Tuning an antibody against a yeast UBC domain protein

The target is a UBC core domain-containing protein from Saccharomycetales, the budding yeasts. The site in question covers several strands, their adjoining loops and a helix near the N-terminus.

Target sequence: MHPYHKRLAKEYQAITKANLPGVELVSSEELLSFLFKIHIDNHDLYPDDYYLQVTITDDYPVDSPSVVFINYASSPIPLHPHIYSNGHICLNLLGEDWTPACSIESILLSIQSMLHSNTLAERPPDDAQYTKSAPRDPKRTNFVYHDDNI

Starting antibody Fv: VH: EVQLVQSGAEVKKPGASVKVSCKASGYIDFRLFIHWVRQAPGQGLEWIGGISLILGIPKYRQKFQGRVTMTADTSTSTVYMELSSLRSEDTAVYYCARGRYIQSDYRVTVTFDVWGQGTLVTVSS VL: DVQVTQSPSSLSASVGDRVTITCRSSQSVNPNNPFSSLSWYLHKPGKAPQLLIYEISKRASGVPDRFSGSGSGTDFTLTISSLQPEDFATYYCMQNHLSTPTFGQGTKVEIK

Here is the predicted structure of the unmutated complex.
Amino acid sequence: MHPYHKRLAKEYQAITKANLPGVELVSSEELLSFLFKIHIDNHDLYPDDYYLQVTITDDYPVDSPSVVFINYASSPIPLHPHIYSNGHICLNLLGEDWTPACSIESILLSIQSMLHSNTLAERPPDDAQYTKSAPRDPKRTNFVYHDDNI
Amino acid sequence: EVQLVQSGAEVKKPGASVKVSCKASGYIDFRLFIHWVRQAPGQGLEWIGGISLILGIPKYRQKFQGRVTMTADTSTSTVYMELSSLRSEDTAVYYCARGRYIQSDYRVTVTFDVWGQGTLVTVSS
Amino acid sequence: DVQVTQSPSSLSASVGDRVTITCRSSQSVNPNNPFSSLSWYLHKPGKAPQLLIYEISKRASGVPDRFSGSGSGTDFTLTISSLQPEDFATYYCMQNHLSTPTFGQGTKVEIK
Repeated sequence: MHPYHKRLAKEYQAITKANLPGVELVSSEELLSFLFKIHIDNHDLYPDDYYLQVTITDDYPVDSPSVVFINYASSPIPLHPHIYSNGHICLNLLGEDWTPACSIESILLSIQSMLHSNTLAERPPDDAQYTKSAPRDPKRTNFVYHDDNI
Repeated sequence: EVQLVQSGAEVKKPGASVKVSCKASGYIDFRLFIHWVRQAPGQGLEWIGGISLILGIPKYRQKFQGRVTMTADTSTSTVYMELSSLRSEDTAVYYCARGRYIQSDYRVTVTFDVWGQGTLVTVSS
Repeated sequence: DVQVTQSPSSLSASVGDRVTITCRSSQSVNPNNPFSSLSWYLHKPGKAPQLLIYEISKRASGVPDRFSGSGSGTDFTLTISSLQPEDFATYYCMQNHLSTPTFGQGTKVEIK
């Protein structure tokens, strides 16, 4: 049995028991794709509920999962300088800073922190260019990194 | 090629339990999820629930919650479905089926592409 | 709970006819919801069900070209372009939504 599958079961149990504030697990499809509802309390830029899809890759947790905001239930993609209008997220944790010690819970907490700390109602400066030609799967793209350490 | 072979027909009295097995053979990957679907006489197909063969985590249709238990034995690649407190309306052919995970442009599709031969369960006084 | 309704419940047709079966769901299958999908199955008496169409319009391996699927939103269609004698069966649509599959009631196709 592949040892990483037992880790997924433990992460699933932990996510359901942790009762993270502002996070609801809406669905998990065979523990390979997860839909989370994210709510950010008391933030003028983020009054809505936002939906995050997390999809486990074949090499998880050695490789990071695919993480994308989606227009589920007519909910918008959150406006953020590191979140593209197609839902792709430019976040170091999802790329260069990922380690096998990171988890789905780590991703959720980082996404919440990313939204909570933001005050800018804008997209990345290359949003139009990026979304025109980007692959659907953010794991198959090249992001332009910024010096602001996000 | 994946094949699913089920245990033989069962005759049960009301109030009893039945346990049906489904053995997978051929190529088995970590994404194998086995579902149970039944058809009562003169009725359509009805999904009961499913279980991951590798992870052993079940999900049940709410209607069956509390009466159904699904388990997996990875050493034999076998899944079991146990239905308790049997009634005459539980008389049906019970199928196991492979749920296949297909990802296309974010979409996660689960389909039943391989089926067992079916197990007739008859509940009669 | 998702409701899935097929029409008609049964039909009779001749070999060579074009047959159309419809499926309506209370839950939309839209491009922005990756957790909802629609498929079609064939079921003959005494045999296990067989997958025909997945992801609304994609034929499963080995399924003849005469079978096609279409639709969007809440309305879906299975078409058999030229009915063959072996196509006598009951057909089911199935929607998987948030890990919960729901079958339609079935459409019995009888050959005249």

Nothing here was measured: all structures and binding effects are computational predictions. Binder residues carry HC or LC for the heavy or light chain, and all others belong to the target. Numbering runs sequentially along each chain, without an antibody scheme.

At the start, the heavy chain reaches target H5, E30, L32, D58 and R136, while the light chain lies around E29 and Y72. A script picks the mutations, and each variant is built on and compared with the best design so far, the parent.

What does LC H97→A + LC S99→R do? Both sit in CDR-L3, where LC H97 grazes target Y72 and LC S99 hydrogen-bonds to E29 and the S28 backbone.

Result: The variant comes out far behind in the prediction, with no reliable binding pose. Arginine might complement E29 in charge but may be too bulky here, though the alanine could also be responsible.

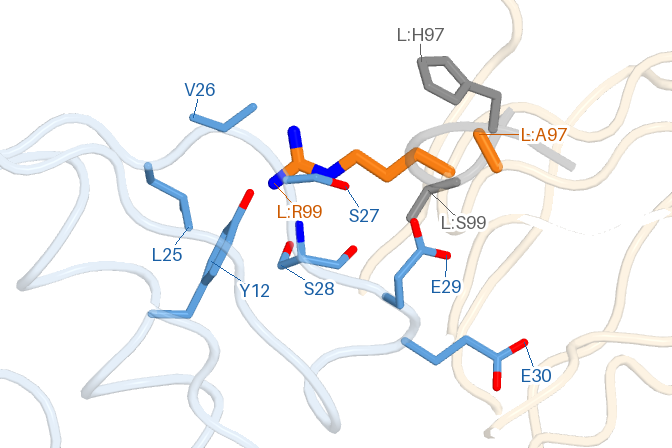
LC S99→R + LC H97→A laid onto the parent's pose near target S27, S28 and E29, with old side chains gray, new ones orange and target residues blue. Each close-up shows one of several predicted models, with close polar atoms joined by dashes; a bond that most other predictions lack is treated as absent in the text.

How about HC F33→A + HC V108→Q? HC F33 in CDR-H1 rests against target E30, and HC V108 in CDR-H3 against E29 and S33.

Result: The pair underperforms badly in silico, and the binder cannot be placed with confidence. Losing a ring, or putting a longer polar group in a snug spot, could disrupt the packing.

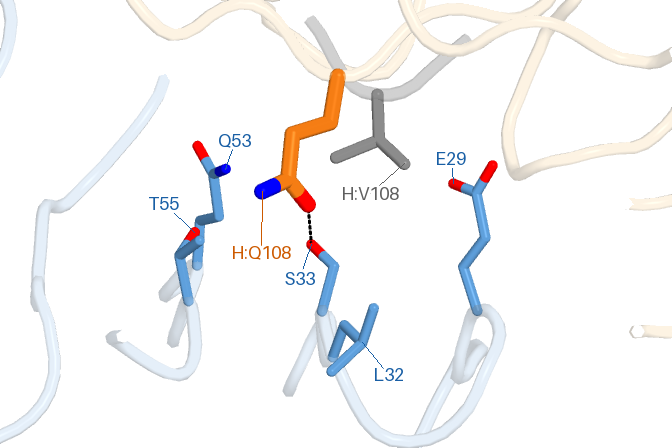
HC V108→Q beside target E29, L32 and S33.

What happens with HC R31→S + HC V108→R? HC R31 in CDR-H1 lies against target L32 and forms a salt bridge with D58, while HC V108 meets E29 and S33.

Result: This is expected to hurt greatly, and no dependable pose emerges. Serine cannot make the salt bridge, and arginine may not fit the valine's space.

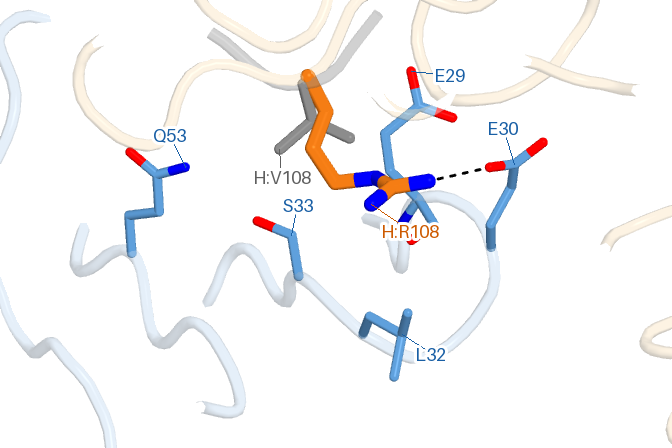
HC V108→R near target E29, E30 and S33.

Does HC F30→R make a difference? This CDR-H1 phenylalanine leans on H5 in the target's helix.

Result: The prediction is about level, and the parent stays. Arginine also lies against H5, suggesting that the contact does not require an aromatic ring. Elsewhere, HC R107 approaches the similarly charged target R136.

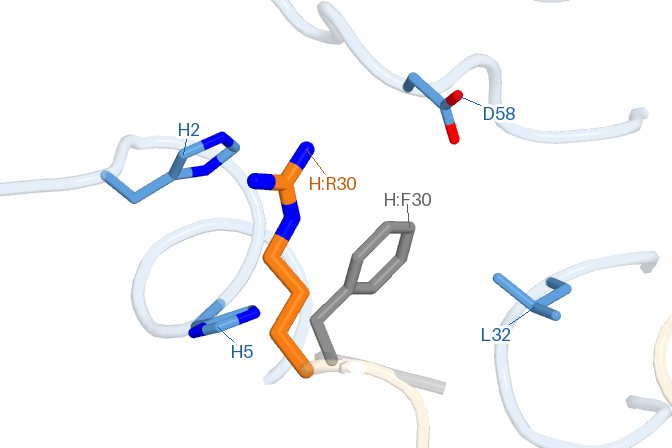
HC F30→R with target H2, H5, L32 and D58.

What comes of LC S99→D + LC P101→Y? LC S99 hydrogen-bonds to target S28 and E29, while its CDR-L3 neighbor LC P101 has no consistent contact.

Result: The variant comes out ahead in the prediction and becomes the parent. LC D99 keeps the backbone-mediated bonds to S28 and E29 and adds one to S27, though its charge sits close to that of E29. LC Y101 just brushes E29 and E30. Meanwhile HC K59 gains hydrogen bonds to S28, and HC Y101 reaches S33. The broader network may outweigh the repulsion, but neither mutation can be credited alone.

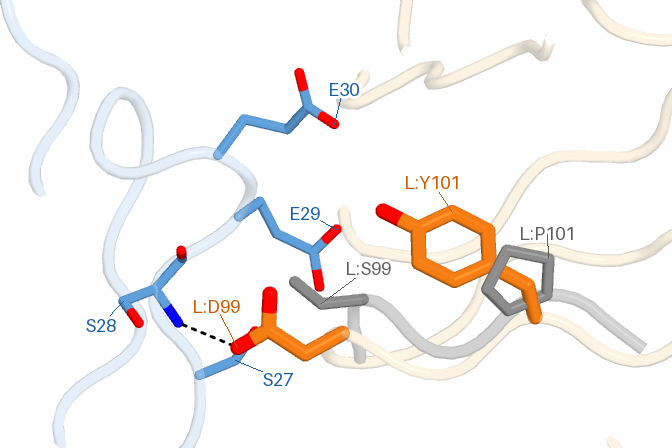
LC S99→D + LC P101→Y along target S27 to E30.

What if HC Y101→F removes a hydroxyl? This CDR-H3 tyrosine sits against target L32 and S33.

Result: Phenylalanine outperforms tyrosine in silico and is carried forward. It touches the same residues, so the contacts do not explain the gain. One possibility is that the hydroxyl was partly buried without a partner, giving up water for nothing in return.

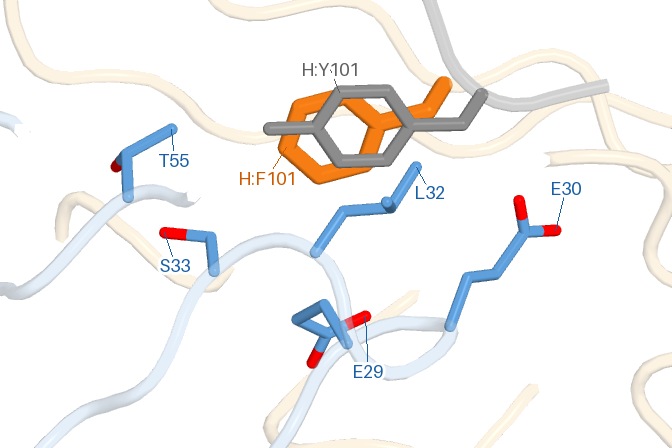
HC Y101→F next to target L32, S33 and T55.

How does LC P34→V + LC D99→G fare? LC P34 in CDR-L1 contacts target I70, and LC D99 hydrogen-bonds to S28 and E29.

Result: It falls behind in the prediction. Valine only skims I70 and Y72, while glycine retains a backbone bond to E29. LC N96 gains a bond to E29, but LC L98 loses its own, and HC K59 loses one to S28. Proline may have helped hold CDR-L1 in shape, although the two effects are not separated.

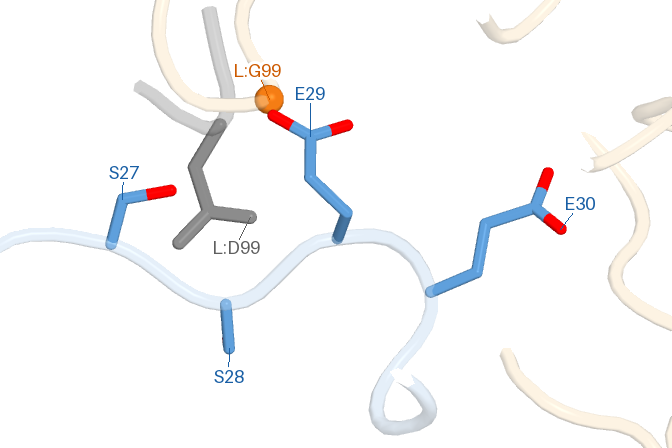
LC D99→G beside target S27, S28, E29 and E30.

Does the choice of positive residue matter, as in HC R31→K? The arginine touches target L32 and pairs with D58.

Result: The two are roughly tied in silico, so the parent is kept. Lysine preserves the L32 contact and the salt bridge, which probably explains the tie. New bonds from HC Y106 to target H88 and the R136 backbone bring no evident advantage.

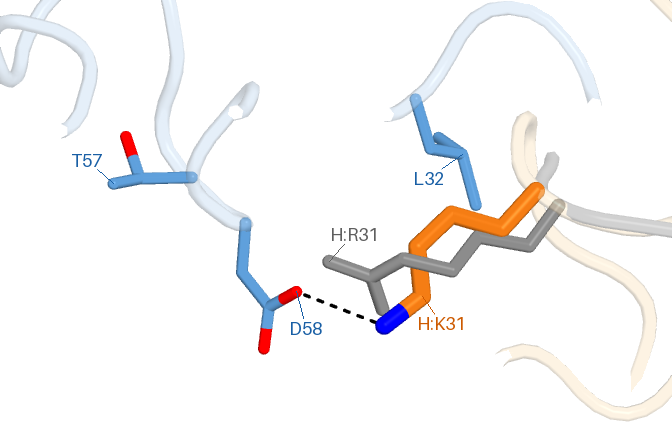
HC R31→K with target L32, T57 and D58.

What about LC F35→H + LC L98→V? LC F35 in CDR-L1 spreads over target E29, S33, F34, L35, Q53 and I70. LC L98 in CDR-L3 touches V26, S27 and Y72, and its backbone bonds to E29.

Result: The pair is expected to hurt. Histidine hydrogen-bonds to S27 and S33 but lets go of Q53 and I70, and valine keeps only V26 and S27. The new polar bonds apparently do not repay the lost packing.

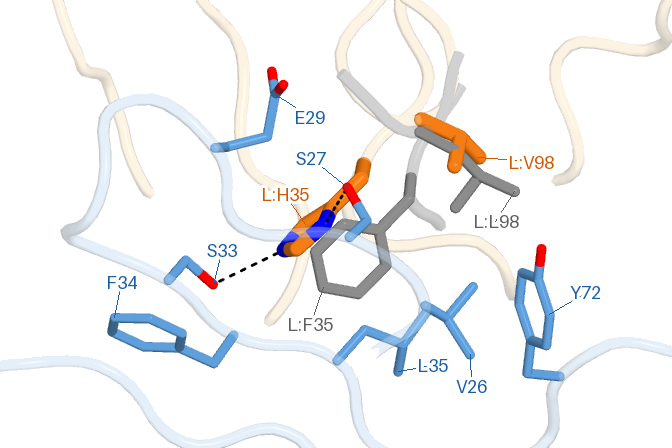
LC F35→H + LC L98→V among target V26, S27, S33 and L35.

Where does HC F33→V + HC S104→D lead? HC F33 rests on target E30, whereas HC S104 in CDR-H3 makes no lasting contact.

Result: The variant underperforms in silico. Valine still touches E30, now joined by HC F101, and the aspartate finds no partner. The contacts offer little explanation, though a smaller side chain may fill the space beside E30 less well.

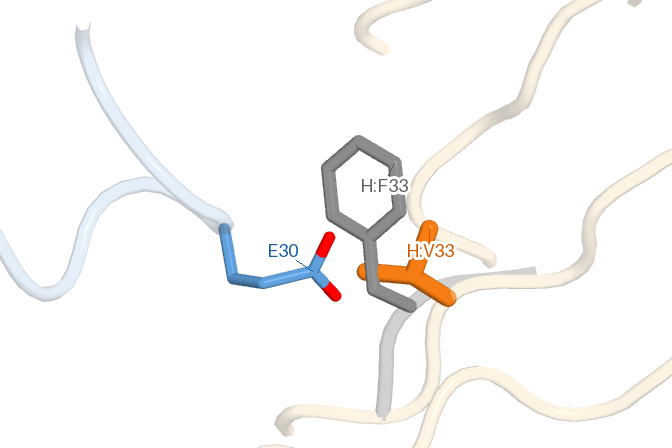
HC F33→V next to target E30.

What is the effect of HC R107→I? This CDR-H3 arginine has no stable contact with the target.

Result: The prediction hardly moves, and the parent stands. Isoleucine stays off the target too, which is probably why it is tolerated, even though LC D99 loses its bond to the E29 backbone.

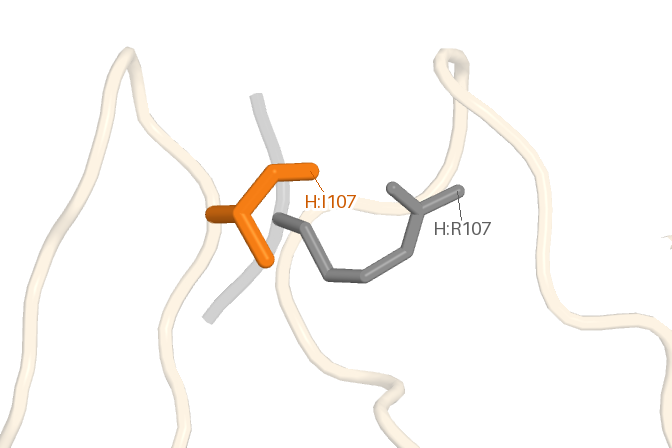
HC R107→I, with no target residue near enough to be drawn.

How does HC G99→Q + HC Y106→F turn out? Both are in CDR-H3, where HC G99 lightly touches target E30 and HC Y106 lies against I70.

Result: It lands far behind in the prediction, without a trustworthy pose. There may be no room for glutamine at the base of the loop. The tyrosine's hydroxyl could matter too, since that residue hydrogen-bonds to R136 in several other models.

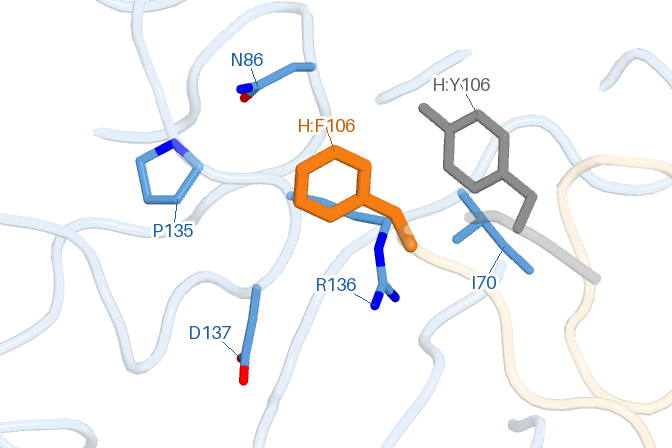
HC Y106→F laid onto the parent's pose near target I70, R136 and D137.

What does LC N33→Y + LC D99→G bring? LC N33 in CDR-L1 only grazes target Y72. LC D99 bonds to S28 and E29, with its negative charge close to that of E29.

Result: The pair is expected to help and becomes the parent. Tyrosine settles against Y72 and hydrogen-bonds to the A73 backbone, while glycine makes only glancing contact. HC F30 now reaches D58, and HC F101 and HC V110 reach E29, although LC F35 leaves L35 and Q53 and HC K59 loses a bond to S28. The same glycine appeared in a losing variant, so the tyrosine is a plausible contributor, perhaps alongside relief of charge repulsion. Neither is tested alone.

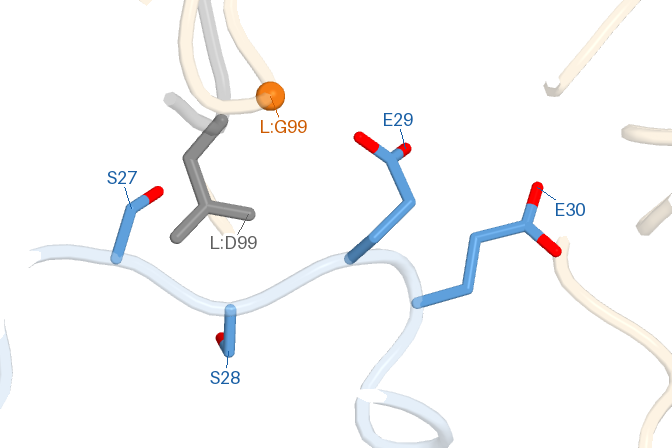
LC D99→G along the target stretch from S27 to E30.

What follows from LC P34→Y + LC F35→T? In this parent, LC P34 nestles against target L35, Q53, I70 and Y72, and LC F35 covers S27 to E29, S33 and F34.

Result: The variant underperforms by a wide margin in silico. Tyrosine keeps only Y72, and threonine scarcely reaches S33 and Q53. The bonds from LC Y33 to A73 and LC L98 to S27 disappear, though LC L98 picks up Y72. Much of the close fit of CDR-L1 seems to be lost.

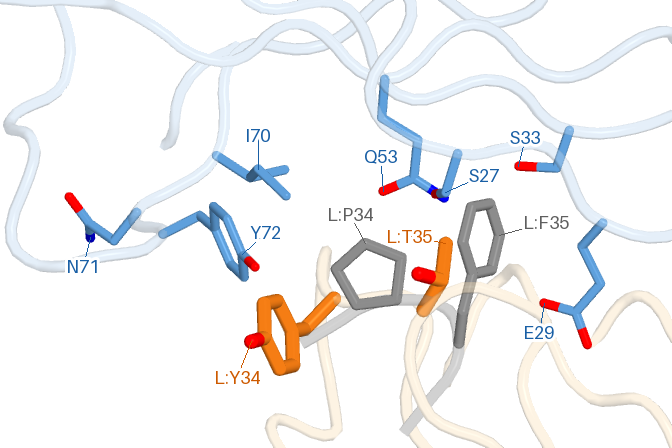
LC P34→Y + LC F35→T near target S33, Q53, I70 and Y72.

How does HC F30→I + HC H35→N compare? In CDR-H1, HC F30 touches target H5 and D58, and HC H35 hydrogen-bonds to E30.

Result: It comes out behind in the prediction. Isoleucine shifts to target H2 and L8, while asparagine still bonds to E30. Since arginine at HC 30 kept the H5 contact and was tolerated, leaving H5 may be the cost, but the asparagine cannot be excluded.

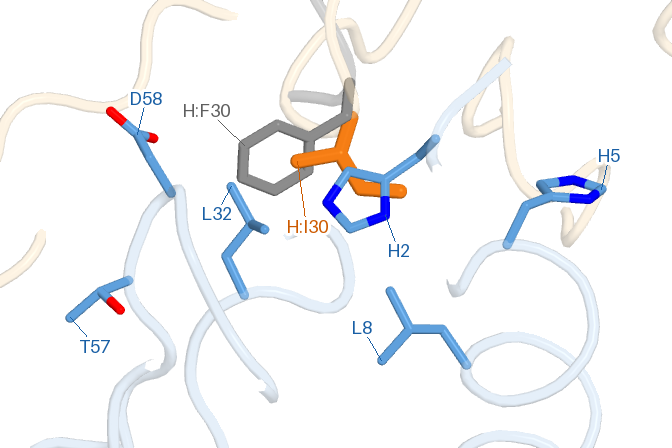
HC F30→I among target H2, H5, L8 and D58.

What does HC R31→K do in this newer parent? The arginine still lies on target L32 and pairs with D58.

Result: Again there is no real predicted change, and arginine stays. Lysine reproduces both contacts, suggesting that either long, positive side chain serves.

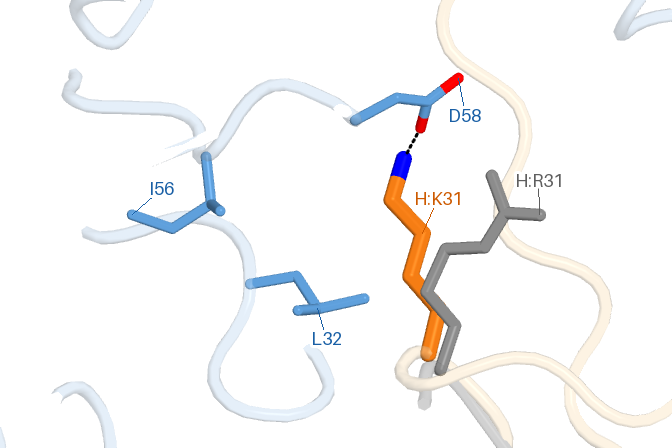
HC R31→K beside target L32, I56 and D58.

What happens with HC H35→Y + HC V108→T? HC H35 hydrogen-bonds to target E30, and HC V108 sits against E29.

Result: This is expected to hurt severely. Tyrosine keeps a bond to E30, but threonine moves to S33. The salt bridge from HC R31 to D58 breaks, HC F30 leaves D58 and HC L55 leaves L8. Gains elsewhere, including a salt bridge from HC K59 to E29, do not compensate. The larger ring or the more polar threonine may shift how the heavy chain sits.

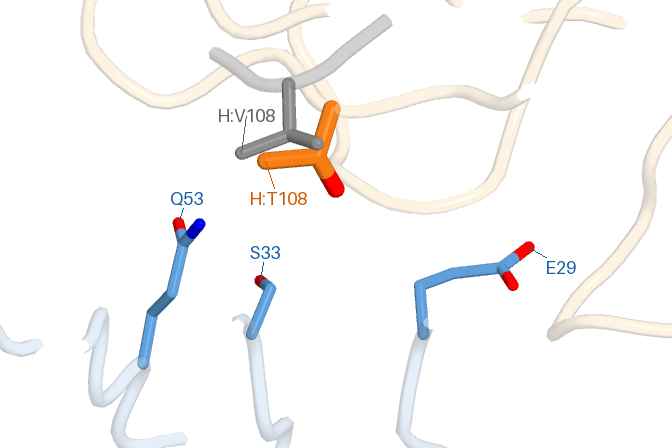
HC V108→T with target E29, S33 and Q53.

The best design overall carries HC Y101→F + LC N33→Y + LC S99→G + LC P101→Y, with the glycine arriving by way of aspartate. It comes out far ahead of the start in the prediction, and its interface is modelled with confidence.

Final sequence: VH: EVQLVQSGAEVKKPGASVKVSCKASGYIDFRLFIHWVRQAPGQGLEWIGGISLILGIPKYRQKFQGRVTMTADTSTSTVYMELSSLRSEDTAVYYCARGRFIQSDYRVTVTFDVWGQGTLVTVSS VL: DVQVTQSPSSLSASVGDRVTITCRSSQSVNPNYPFSSLSWYLHKPGKAPQLLIYEISKRASGVPDRFSGSGSGTDFTLTISSLQPEDFATYYCMQNHLGTYTFGQGTKVEIK

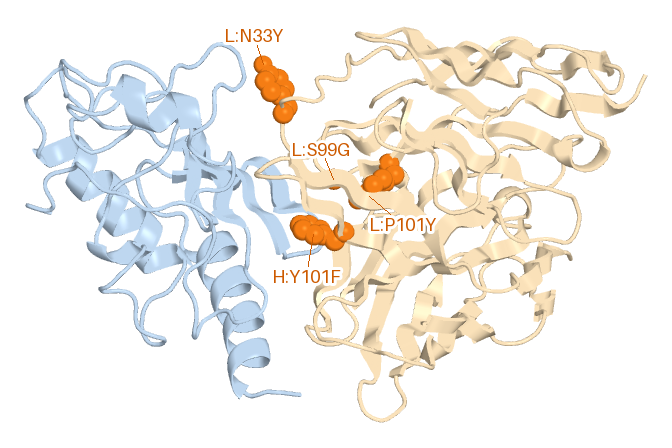
The whole final complex, with the target pale blue, the binder pale orange and side chains that differ from the start as orange spheres.

What does this target want from a binder? The predictions favor close packing around target E29 to S33, with phenylalanine at HC 33 and HC 101 and compact valines at HC 108 and HC 110. HC H35 supplies a hydrogen bond to E30, and LC N96 and LC Y101 bond to E29. In CDR-L1, they favor tyrosine at LC 33 against Y72, followed by proline and phenylalanine over the strands. At the other edge, they favor arginine or lysine at HC 31 for D58, and a side chain at HC 30 that reaches H5, with hydrophobic HC I54, HC L55 and HC I57 along the helix. HC Y106 spans Q53, V68, I70 and R136 and is best left in place.

The predictions argue against adding arginine merely because E29 is close, so LC 99 is better kept small. They also disfavor larger or more polar residues at HC 108, added bulk at HC 35 or HC 99, and replacing the rings at HC 33 or LC 35 with smaller or polar groups. These cautions all come from paired mutations, but together they suggest that preserving the packed surface matters more here than adding a hydrogen bond or a salt bridge.